The target is a glyoxalase-like domain protein from Sphingomonadales, and the sequence used here may represent only one domain of it. Its binding site comprises an exposed strand, a neighbouring helix and the loops around them. The binder is a 73-residue minibinder.

Target sequence: MKNALFASLPAAMLLAGGSATLSADDSDAANIPPAVEFAPVQRYNITYDAPRDVAEFYLRDFGFRTRDAEFQQADHPTDPTMLVMLVTVDGIRDDSVRGVQLRLGMRASAGFWEMVEAGIRRKCHRGENAGKWTREVCP

Starting binder sequence: QGPHFKSPEDAVELFREKLREVKEDNDPFQMDFLLDMLEDFLEEMKDADDEYADEKDELEDMYDEILELRRRR

This is the structural model for those sequences.
């Protein structure tokens, strides 16, 4: 059991650790942001036959056009029967709100998609949280 | 594809709530959004049986009311 060859394992681990400029990516949470970072959104009993259409309903309900948004879809982190749609609008010309992000957890039932979880967070032009995503209302 | 509801009565309830909010806020973007949804849903109800005629009539009335509110702006 002379594994001097494994002396290079620490270097490989250090390279992995040193190459963890991916740590910035890891700190950005490569996954969907957790629900606790969003303020609750009223849910409606409306459904559509596609999750994108459900997401577009909520986006427009908040006053944004679908063409101004980016849509990301992922598996729900803890419930395999659900998906999460993350809908982002940034660069808004409003005086107070710079960006909006909706976190929409949905489930299919009988061929239609319904909202199970709905949350919103904002990026503000000004205030203590300017330029950051916050669950608070913008000043 | 238009929105789906468990029943036309559920649709009427949602659209009533949205209409009340739109009238309170006097927001043309929300008026246009609600018109789009009503248009899509009414198209799906176009040949619906007489069973839902009352609900269809009420939704059509909402559509006309929003058009009128929109014109005043």
């Amino acid at each position: 059991m002379k594994n001097a060859l494994f002396a290079s394992l620490p270097a490989a681990m250090l390279l992995a650790g040193g190459s963890a400029t991916l740590s910035a990516d890891d700190s950005d949470a490569a996954n969907i942001p957790p629900a606790v970072e969003f303020a609750p959104v009223q849910r409606y009993n409306i459904t559509y036959d596609a999750p994108r259409d459900v997401a577009e309903f909520y986006l427009r309900d908040f006053g944004f056009r679908t063409r101004d948004a980016e849509f990301q879809q992922a598996d729900h982190p803890t419930d395999p029967t659900m998906l999460v749609m993350l809908v982002t609008v940034d660069g808004i010309r409003d005086d107070s709100v710079r960006g909006v992000q909706l976190r929409l957890g949905m489930r299919a039932s009988a061929g239609f998609w319904e909202m199970v979880e709905a949350g919103i967070r904002r990026k503000c032009h000004r205030g203590e949280n300017a330029g950051k995503w916050t669950r608070e209302v913008c000043p | 594809q238009g929105p789906h509801f468990k029943s036309p009565e559920d649709a009427v309830e949602l659209f009533r709530e949205k209409l009340r909010e739109v009238k309170e806020d006097n927001d043309p973007f929300q008026m246009d959004f609600l018109l789009d949804m009503l248009e899509d849903f009414l198209e799906e109800m176009k040949d619906a049986d007489d069973e839902y005629a009352d609900e269809k009539d009420e939704l059509e009335d909402m559509y006309d009311e929003i058009l009128e509110l929109r014109r005043r702006r």

All structures, and all judgements of whether binding rises, falls or holds, are computed rather than measured.

Initially, the binder's short strand (Pro3 to Phe5) lies along the target's Ile46 to Tyr48. Its first helix meets the target's Tyr44 and Asp61, and its second covers Phe57 and Arg60 to Arg65. Each candidate is built from the best design so far and compared with it. Swapped residues always belong to the binder, and the partners they touch to the target.

The first candidate carries Pro3→Ile, where the proline packs against the target's Ile46 and Tyr48. As a result of this swap, predicted affinity increases, and the candidate becomes the best design so far. Isoleucine keeps both partners and reaches Phe57. The pose shifts, bringing the backbone of binder Gly2 and also His4 into hydrogen bonds with the target's Asp49. A branched, strand-favouring side chain probably suits this hydrophobic patch better than proline.

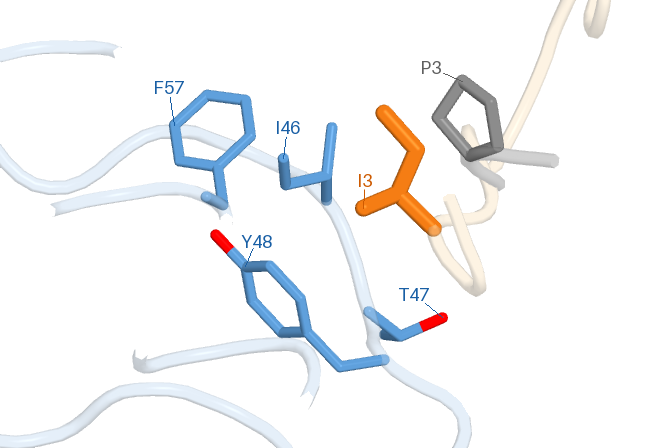
Pro3→Ile beside target Ile46, Tyr48 and Phe57, with the old side chain gray, the new one orange and target residues blue. In every panel, a dashed line is a polar contact in that particular model; only those that persist from model to model count as bonds in the text.

Next, Phe5→Tyr alters a strand residue resting on Ile46, while Glu24→Ile alters a first-helix position with no stable partner. The double mutation severely compromises predicted affinity for the target. The binder adopts a different pose in which neither new residue holds a contact. A hydroxyl may be unwelcome beside Ile46, although the swaps are not tested separately.

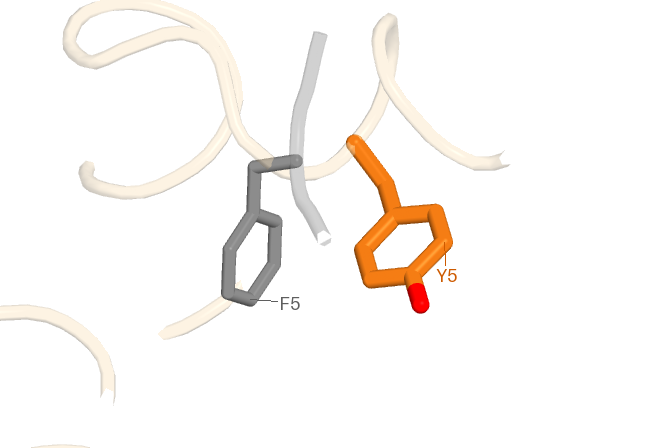
Phe5→Tyr, with the old binder laid onto the new pose and no target residue near enough to draw.

Another candidate combines Ile3→Phe, His4→Phe and Phe33→Leu. Ile3 occupies the hydrophobic patch, His4 bonds to Thr47 and Asp49 and touches Phe112, and Phe33, in the second helix, lies against Phe57, Arg60 and Asp61. Our model suggests that these swaps greatly hinder recognition of the target. No reliable pose emerges, and with strand and helix disturbed together, the cause cannot be located.

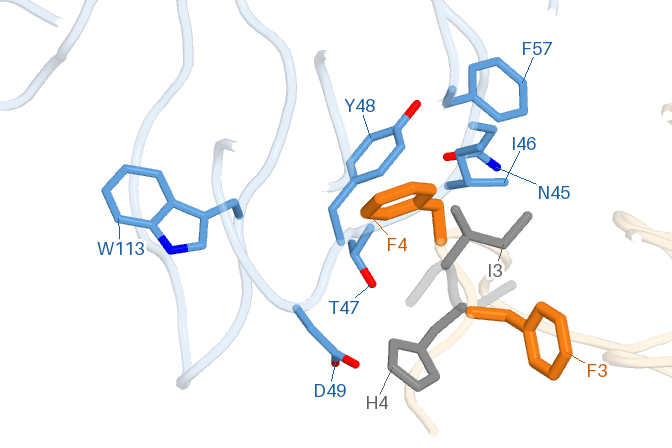
Ile3→Phe and His4→Phe laid onto the earlier pose, near target Ile46, Tyr48, Asp49 and Phe57.

Glu21→Met and Glu24→Gln, at first-helix positions lacking steady partners, accompany Phe33→Glu, which replaces the ring lying on the target's helix. As a result, computed affinity decreases sharply. The binder cannot be placed with confidence, plausibly because a carboxylate suits neither hydrophobic Phe57 nor acidic Asp61.

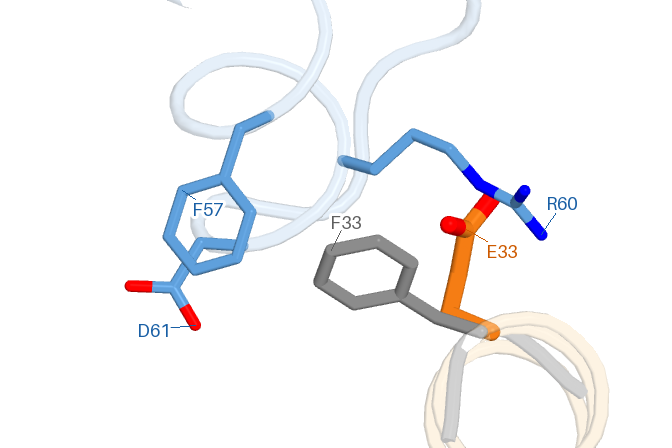
Phe33→Glu laid onto the earlier pose, beside target Phe57, Arg60 and Asp61.

His4→Arg changes the strand's partner for Thr47 and Asp49, and Lys18→Leu replaces a first-helix residue that packs and hydrogen-bonds with Tyr44 and forms a salt bridge with Asp61. This pair of mutations badly compromises predicted affinity. The complex has no dependable arrangement. Leucine cannot supply lysine's polar interactions, which may matter, but the arginine could also contribute.

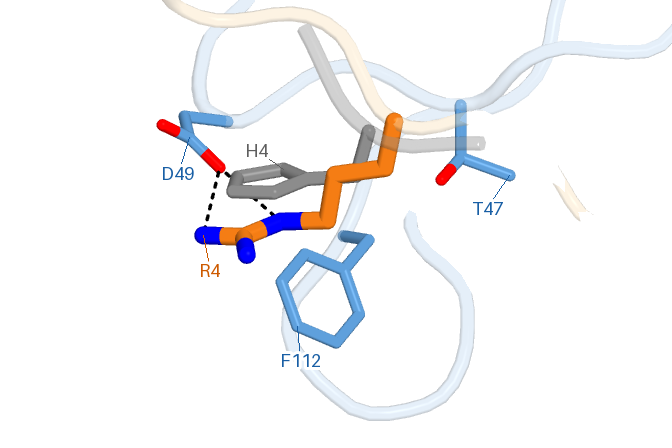
His4→Arg near target Thr47, Asp49 and Phe112.

Phe33→Val alone changes the residue spanning Phe57, Arg60 and Asp61. Our model suggests that this swap strongly hinders recognition. No trustworthy pose remains, and here the loss belongs to position 33. Valine is hydrophobic, but probably matches this surface poorly in reach and shape, and its branching is also unfavourable in a helix.

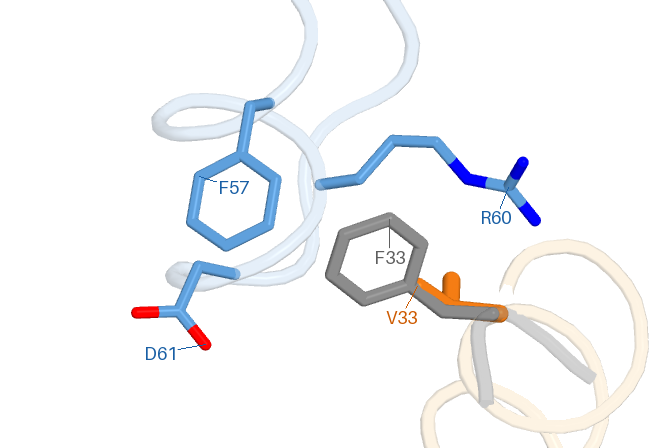
Phe33→Val laid onto the earlier pose, facing target Phe57, Arg60 and Asp61.

The following candidate joins Glu21→Phe and Glu24→Asp, where neither glutamate has a lasting contact, to Phe33→Asn over the target's helix. As a result of these swaps, modelled affinity decreases steeply. The binder's position is again unresolved. Small, polar asparagine is presumably a poor cover for Phe57, and a ring at position 21 offers no rescue.

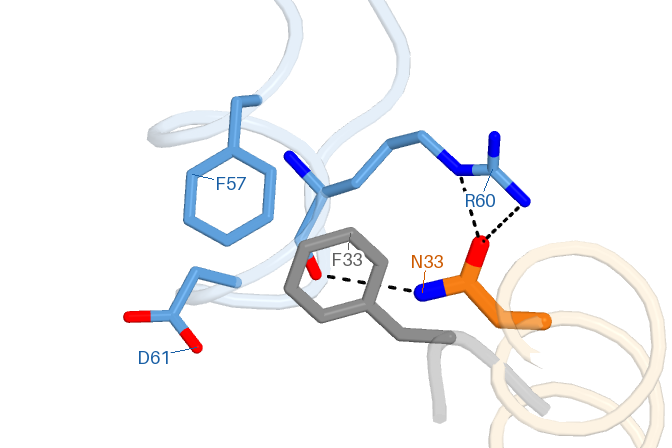
Phe33→Asn with target Phe57, Arg60 and Asp61.

Asp10→Glu lengthens a first-helix residue hydrogen-bonded to Asn45. With it come two second-helix swaps, Asp32→Asn, where the aspartate grazes Arg60, and Met37→Phe, where the methionine packs against Phe57. The triple mutation greatly compromises predicted affinity. In a shifted pose, Asn32 bonds to Tyr48 and Arg60 and touches Phe57, but Glu10 and Phe37 have no steady partners, and binder Ile3 and Phe29 lose some packing. The new bonds apparently cannot offset the displacement.

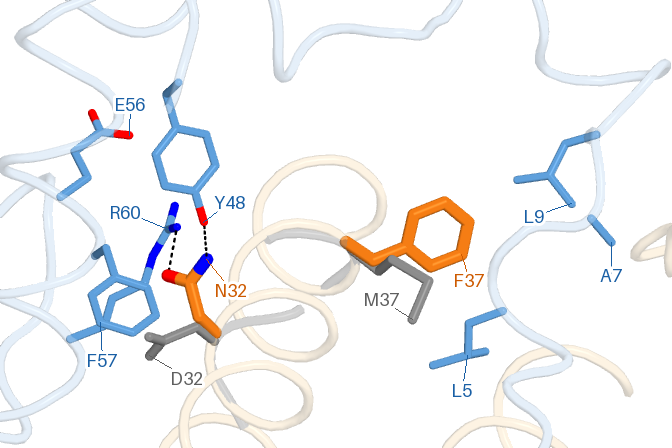
Asp32→Asn and Met37→Phe near target Tyr48, Phe57 and Arg60, with the old binder laid onto the new pose.

Gly2→Asn, Lys18→Gln and Phe33→Tyr alter, respectively, the loop residue whose backbone bonds to Asp49, the lysine bridging Tyr44 and Asp61, and the ring beside Phe57. Our model suggests that together they severely hinder recognition. No pose is credible. Either the lost charge or the added hydroxyl might be responsible, so keeping an aromatic ring at position 33 is no guarantee.

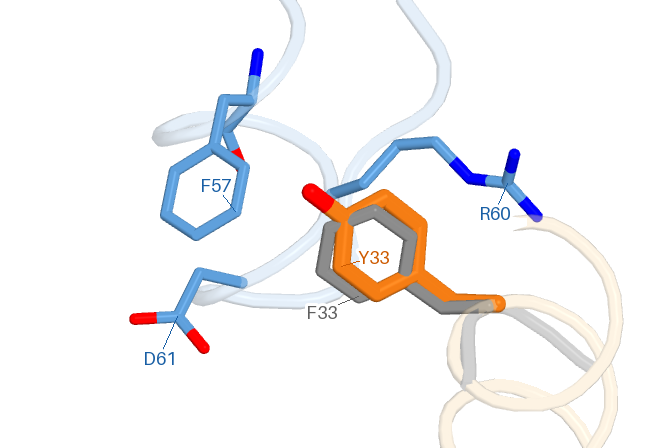
Phe33→Tyr laid onto the earlier pose, against target Phe57, Arg60 and Asp61.

Asp10→Ala, Leu14→Tyr and Glu17→Gln all fall in the first helix, where the aspartate bonds to Asn45, the leucine packs on Tyr44 and the glutamate brushes Gln42. As a result of these swaps, predicted affinity increases, and all are carried forward. Tyr14 touches both Tyr44 and Phe57 and hydrogen-bonds to Asp61, while Gln17 bonds to Gln42. Ala10 only skims Asn45, but binder Lys6 now pairs with that residue's backbone, and some packing by binder Ile3, His4 and Lys18 lapses. Tyrosine seems well matched to a site that is both aromatic and acidic, although the credit is shared.

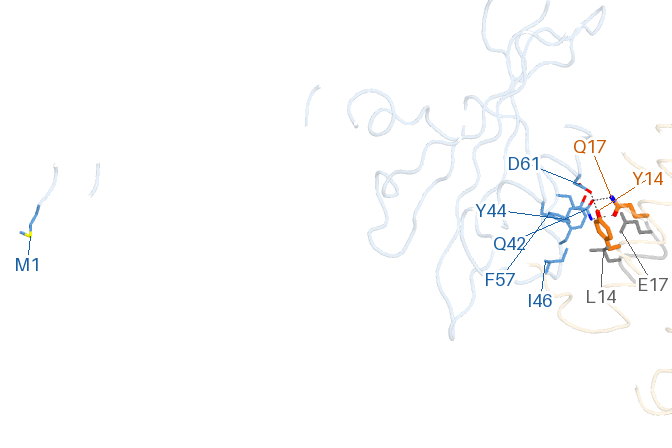
Leu14→Tyr and Glu17→Gln among target Gln42, Tyr44, Phe57 and Asp61.

In the strand, Ile3→Val shortens the residue now touching Tyr48 and Phe57, and Phe5→Lys replaces the ring on Ile46. These mutations heavily compromise computed affinity. The binder finds no well-defined position, perhaps because a shorter side chain and a charged one leave the hydrophobic patch poorly covered.

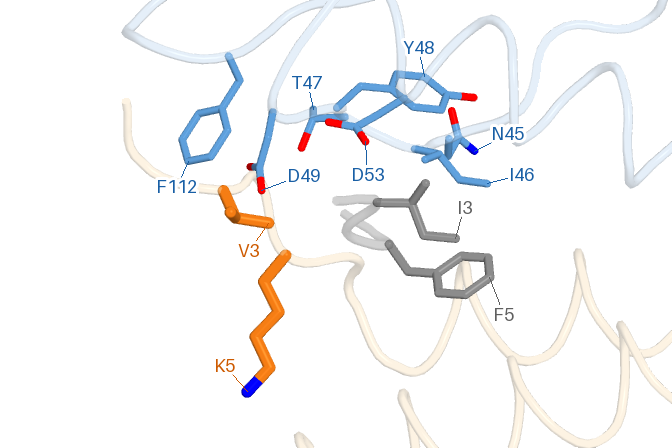
Ile3→Val and Phe5→Lys laid onto the earlier pose, along target Ile46, Thr47 and Tyr48.

His4→Phe and Phe5→Tyr change adjacent strand residues, the former engaging Thr47, Asp49 and Phe112 and the latter Ile46. Our model suggests that the pair markedly hinders recognition. Neither new ring keeps a partner, and binder Gly2 and Ile3 lose their contacts as Lys6 moves to the target's Phe112 and Ser7 to its Ile46 and Thr47. The strand appears to have slipped out of register.

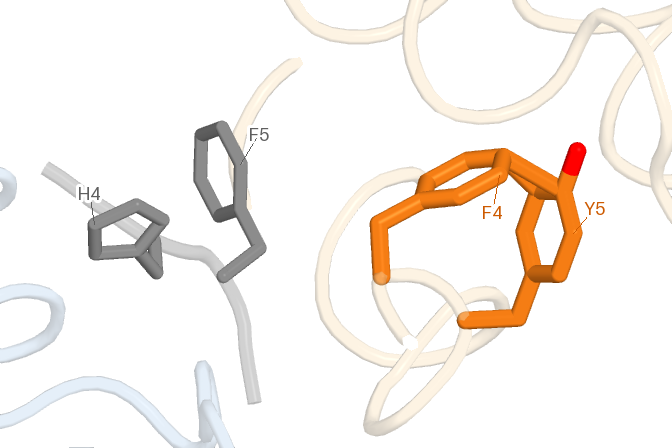
His4→Phe and Phe5→Tyr, with the old binder laid onto the new pose and no target residue within drawing range.

Lys6→Asn alters the loop residue that pairs with Asn45 through its backbone and packs on Asn45 and Thr47. With this swap, predicted affinity holds, and the best design so far keeps lysine. Asparagine preserves the backbone pairing, adds hydrogen bonds to Asn45 and Thr47, and touches Ile46. These additions may simply replace bonds to water, giving little net benefit.

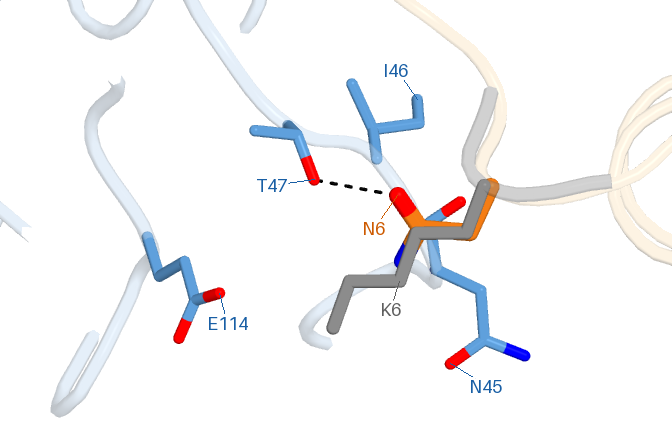
Lys6→Asn beside target Asn45, Ile46 and Thr47.

Gln1→Trp enlarges a terminal residue that scarcely meets Asp53 and Arg60, while Tyr14→Trp replaces the ring linking Tyr44, Phe57 and Asp61. The double mutation sharply compromises modelled affinity. Trp1 merely brushes Arg60. Trp14 retains the aromatic packing but loses the hydrogen bond to Asp61, and binder Gln30 loses its bond to that residue's backbone. This points to tyrosine's hydroxyl as useful, without isolating it.

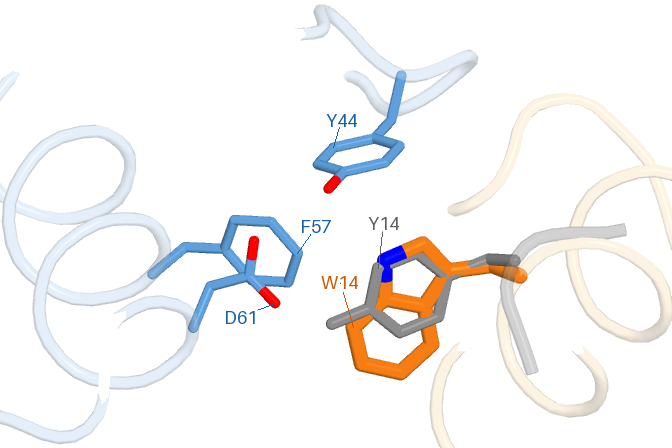
Tyr14→Trp with target Tyr44, Phe57 and Asp61.

In the second helix, Gln30→Lys replaces the residue bonded to the backbone of Asp61, and Asp36→Glu extends one whose initial salt bridge with Arg60 has lapsed. Our model suggests that these swaps enhance recognition, and both enter the best design so far. Lys30 packs against Phe62 and Gly63, Glu36 forms a salt bridge with Arg60, and binder Lys18 regains its packing on Tyr44. Greater reach plausibly helps at both positions, though their contributions are not separated.

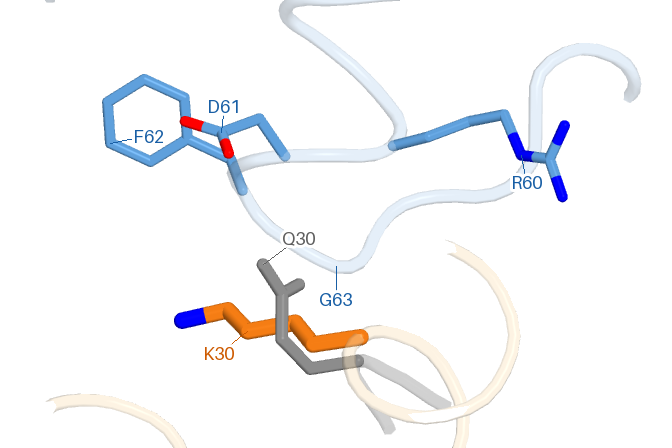
Gln30→Lys near target Asp61, Phe62 and Gly63.

Gly2→His adds a side chain where the backbone bonds to Asp49. After this swap, computed affinity holds, so glycine stays. Histidine keeps that bond, adds another to Asp49 and touches Asp53, while binder Phe29 loses contact with Arg60. The backbone probably does the useful work here.

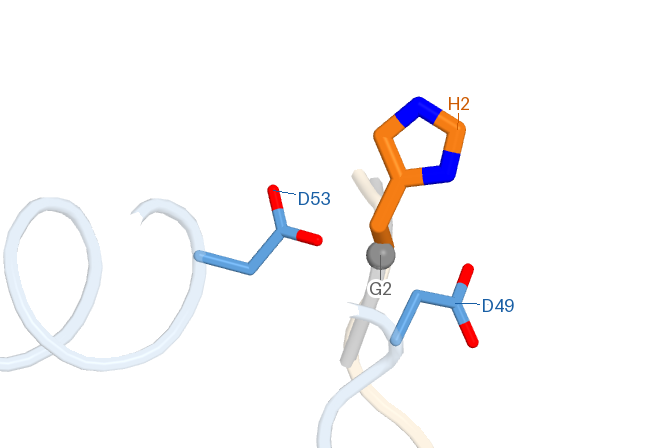
Gly2→His beside target Asp49 and Asp53.

Phe5→Leu, Lys6→Arg and Phe29→Met change the ring on Ile46, the partner of Asn45 and Thr47, and a second-helix ring spread across Arg60, Gly63, Phe64 and Arg65. The combined mutation drastically compromises predicted affinity. Leu5 still meets Ile46, but the pose shifts, Arg6 turns to Phe112 and Met29 holds no contact. Binder Gly2 loses Asp49, and Ile3 loses Tyr48 and Phe57. A displaced strand is a likely cause, although no single swap can be blamed.

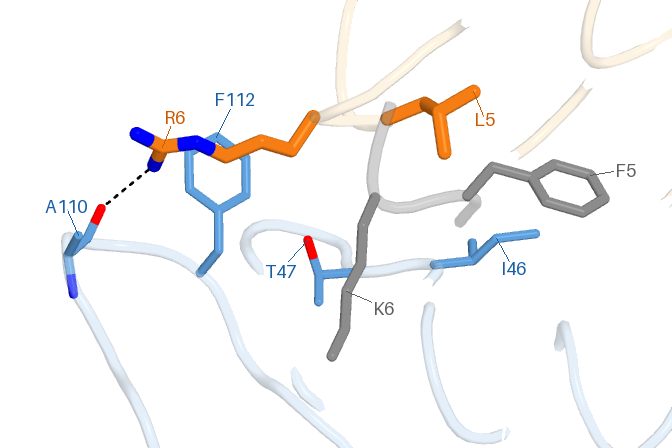
Phe5→Leu and Lys6→Arg near target Ile46, Thr47 and Phe112, with the old binder laid onto the new pose.

Gly2→Asn and His4→Ser alter residues bonded to Asp49 and, for His4, Thr47, while Phe29→Leu shrinks the ring over Arg60 and Gly63 to Arg65. Our model suggests that these swaps do not appreciably affect recognition, and they are not adopted. Asn2 and Ser4 retain the backbone bonds, although Ser4 lacks histidine's bond to Asp49 and Leu29 touches only Gly63. Strand pairing thus seems to matter more than these side-chain contacts.

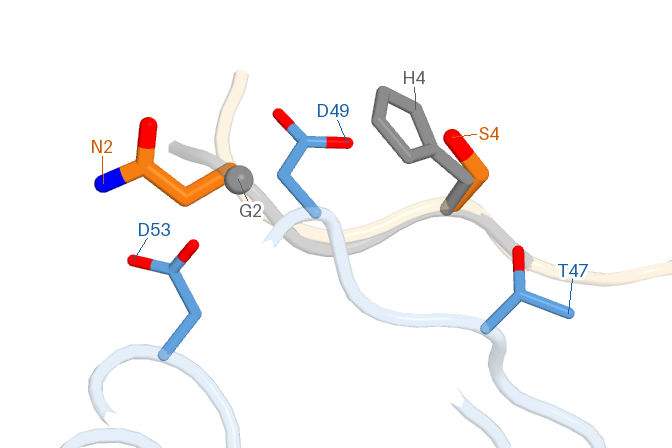
Gly2→Asn and His4→Ser along target Thr47, Asp49 and Asp53.

The best design overall carries Pro3→Ile, Asp10→Ala, Leu14→Tyr, Glu17→Gln, Gln30→Lys and Asp36→Glu. It is predicted to bind far better than the starting design, with a confidently modelled interface.

Final binder sequence: QGIHFKSPEAAVEYFRQKLREVKEDNDPFKMDFLLEMLEDFLEEMKDADDEYADEKDELEDMYDEILELRRRR

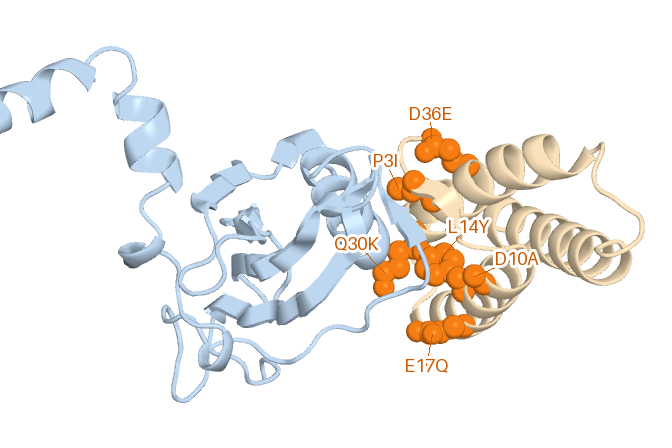
The final complex, with the target pale blue, the binder pale orange and side chains that differ from the start as orange spheres.

For this target, the predictions favour a binder whose backbone at positions 2, 4 and 6 pairs with the target's Asp49, Thr47 and Asn45. These positions tolerate some variety, though phenylalanine at 4 and arginine at 4 or 6 appear only in much poorer candidates. Between them, binder Ile3 and Phe5 cover the hydrophobic patch of target Ile46, Tyr48 and Phe57.

In the first helix, the predictions favour Tyr14 and Lys18, which combine packing on the target's Tyr44 with polar bonds to its Asp61, and Gln17 as a partner for its Gln42. In the second, they favour Phe33 across the target's Phe57, Arg60 and Asp61, supported by Met37 on Phe57, a long Lys30 reaching Phe62 and an acidic Glu36 facing Arg60. Binder position 29 can accommodate leucine as well as phenylalanine.

The clearest change to avoid is replacing Phe33, since every substitute accompanies a large predicted loss, though only valine is tested alone. Replacing Phe5 or Lys18, or putting tryptophan at 14, also looks risky on the evidence of combined swaps. Extra contacts do not by themselves raise predicted affinity, and the favoured designs are those that keep the strand in register and the target's Phe57 and Asp61 engaged.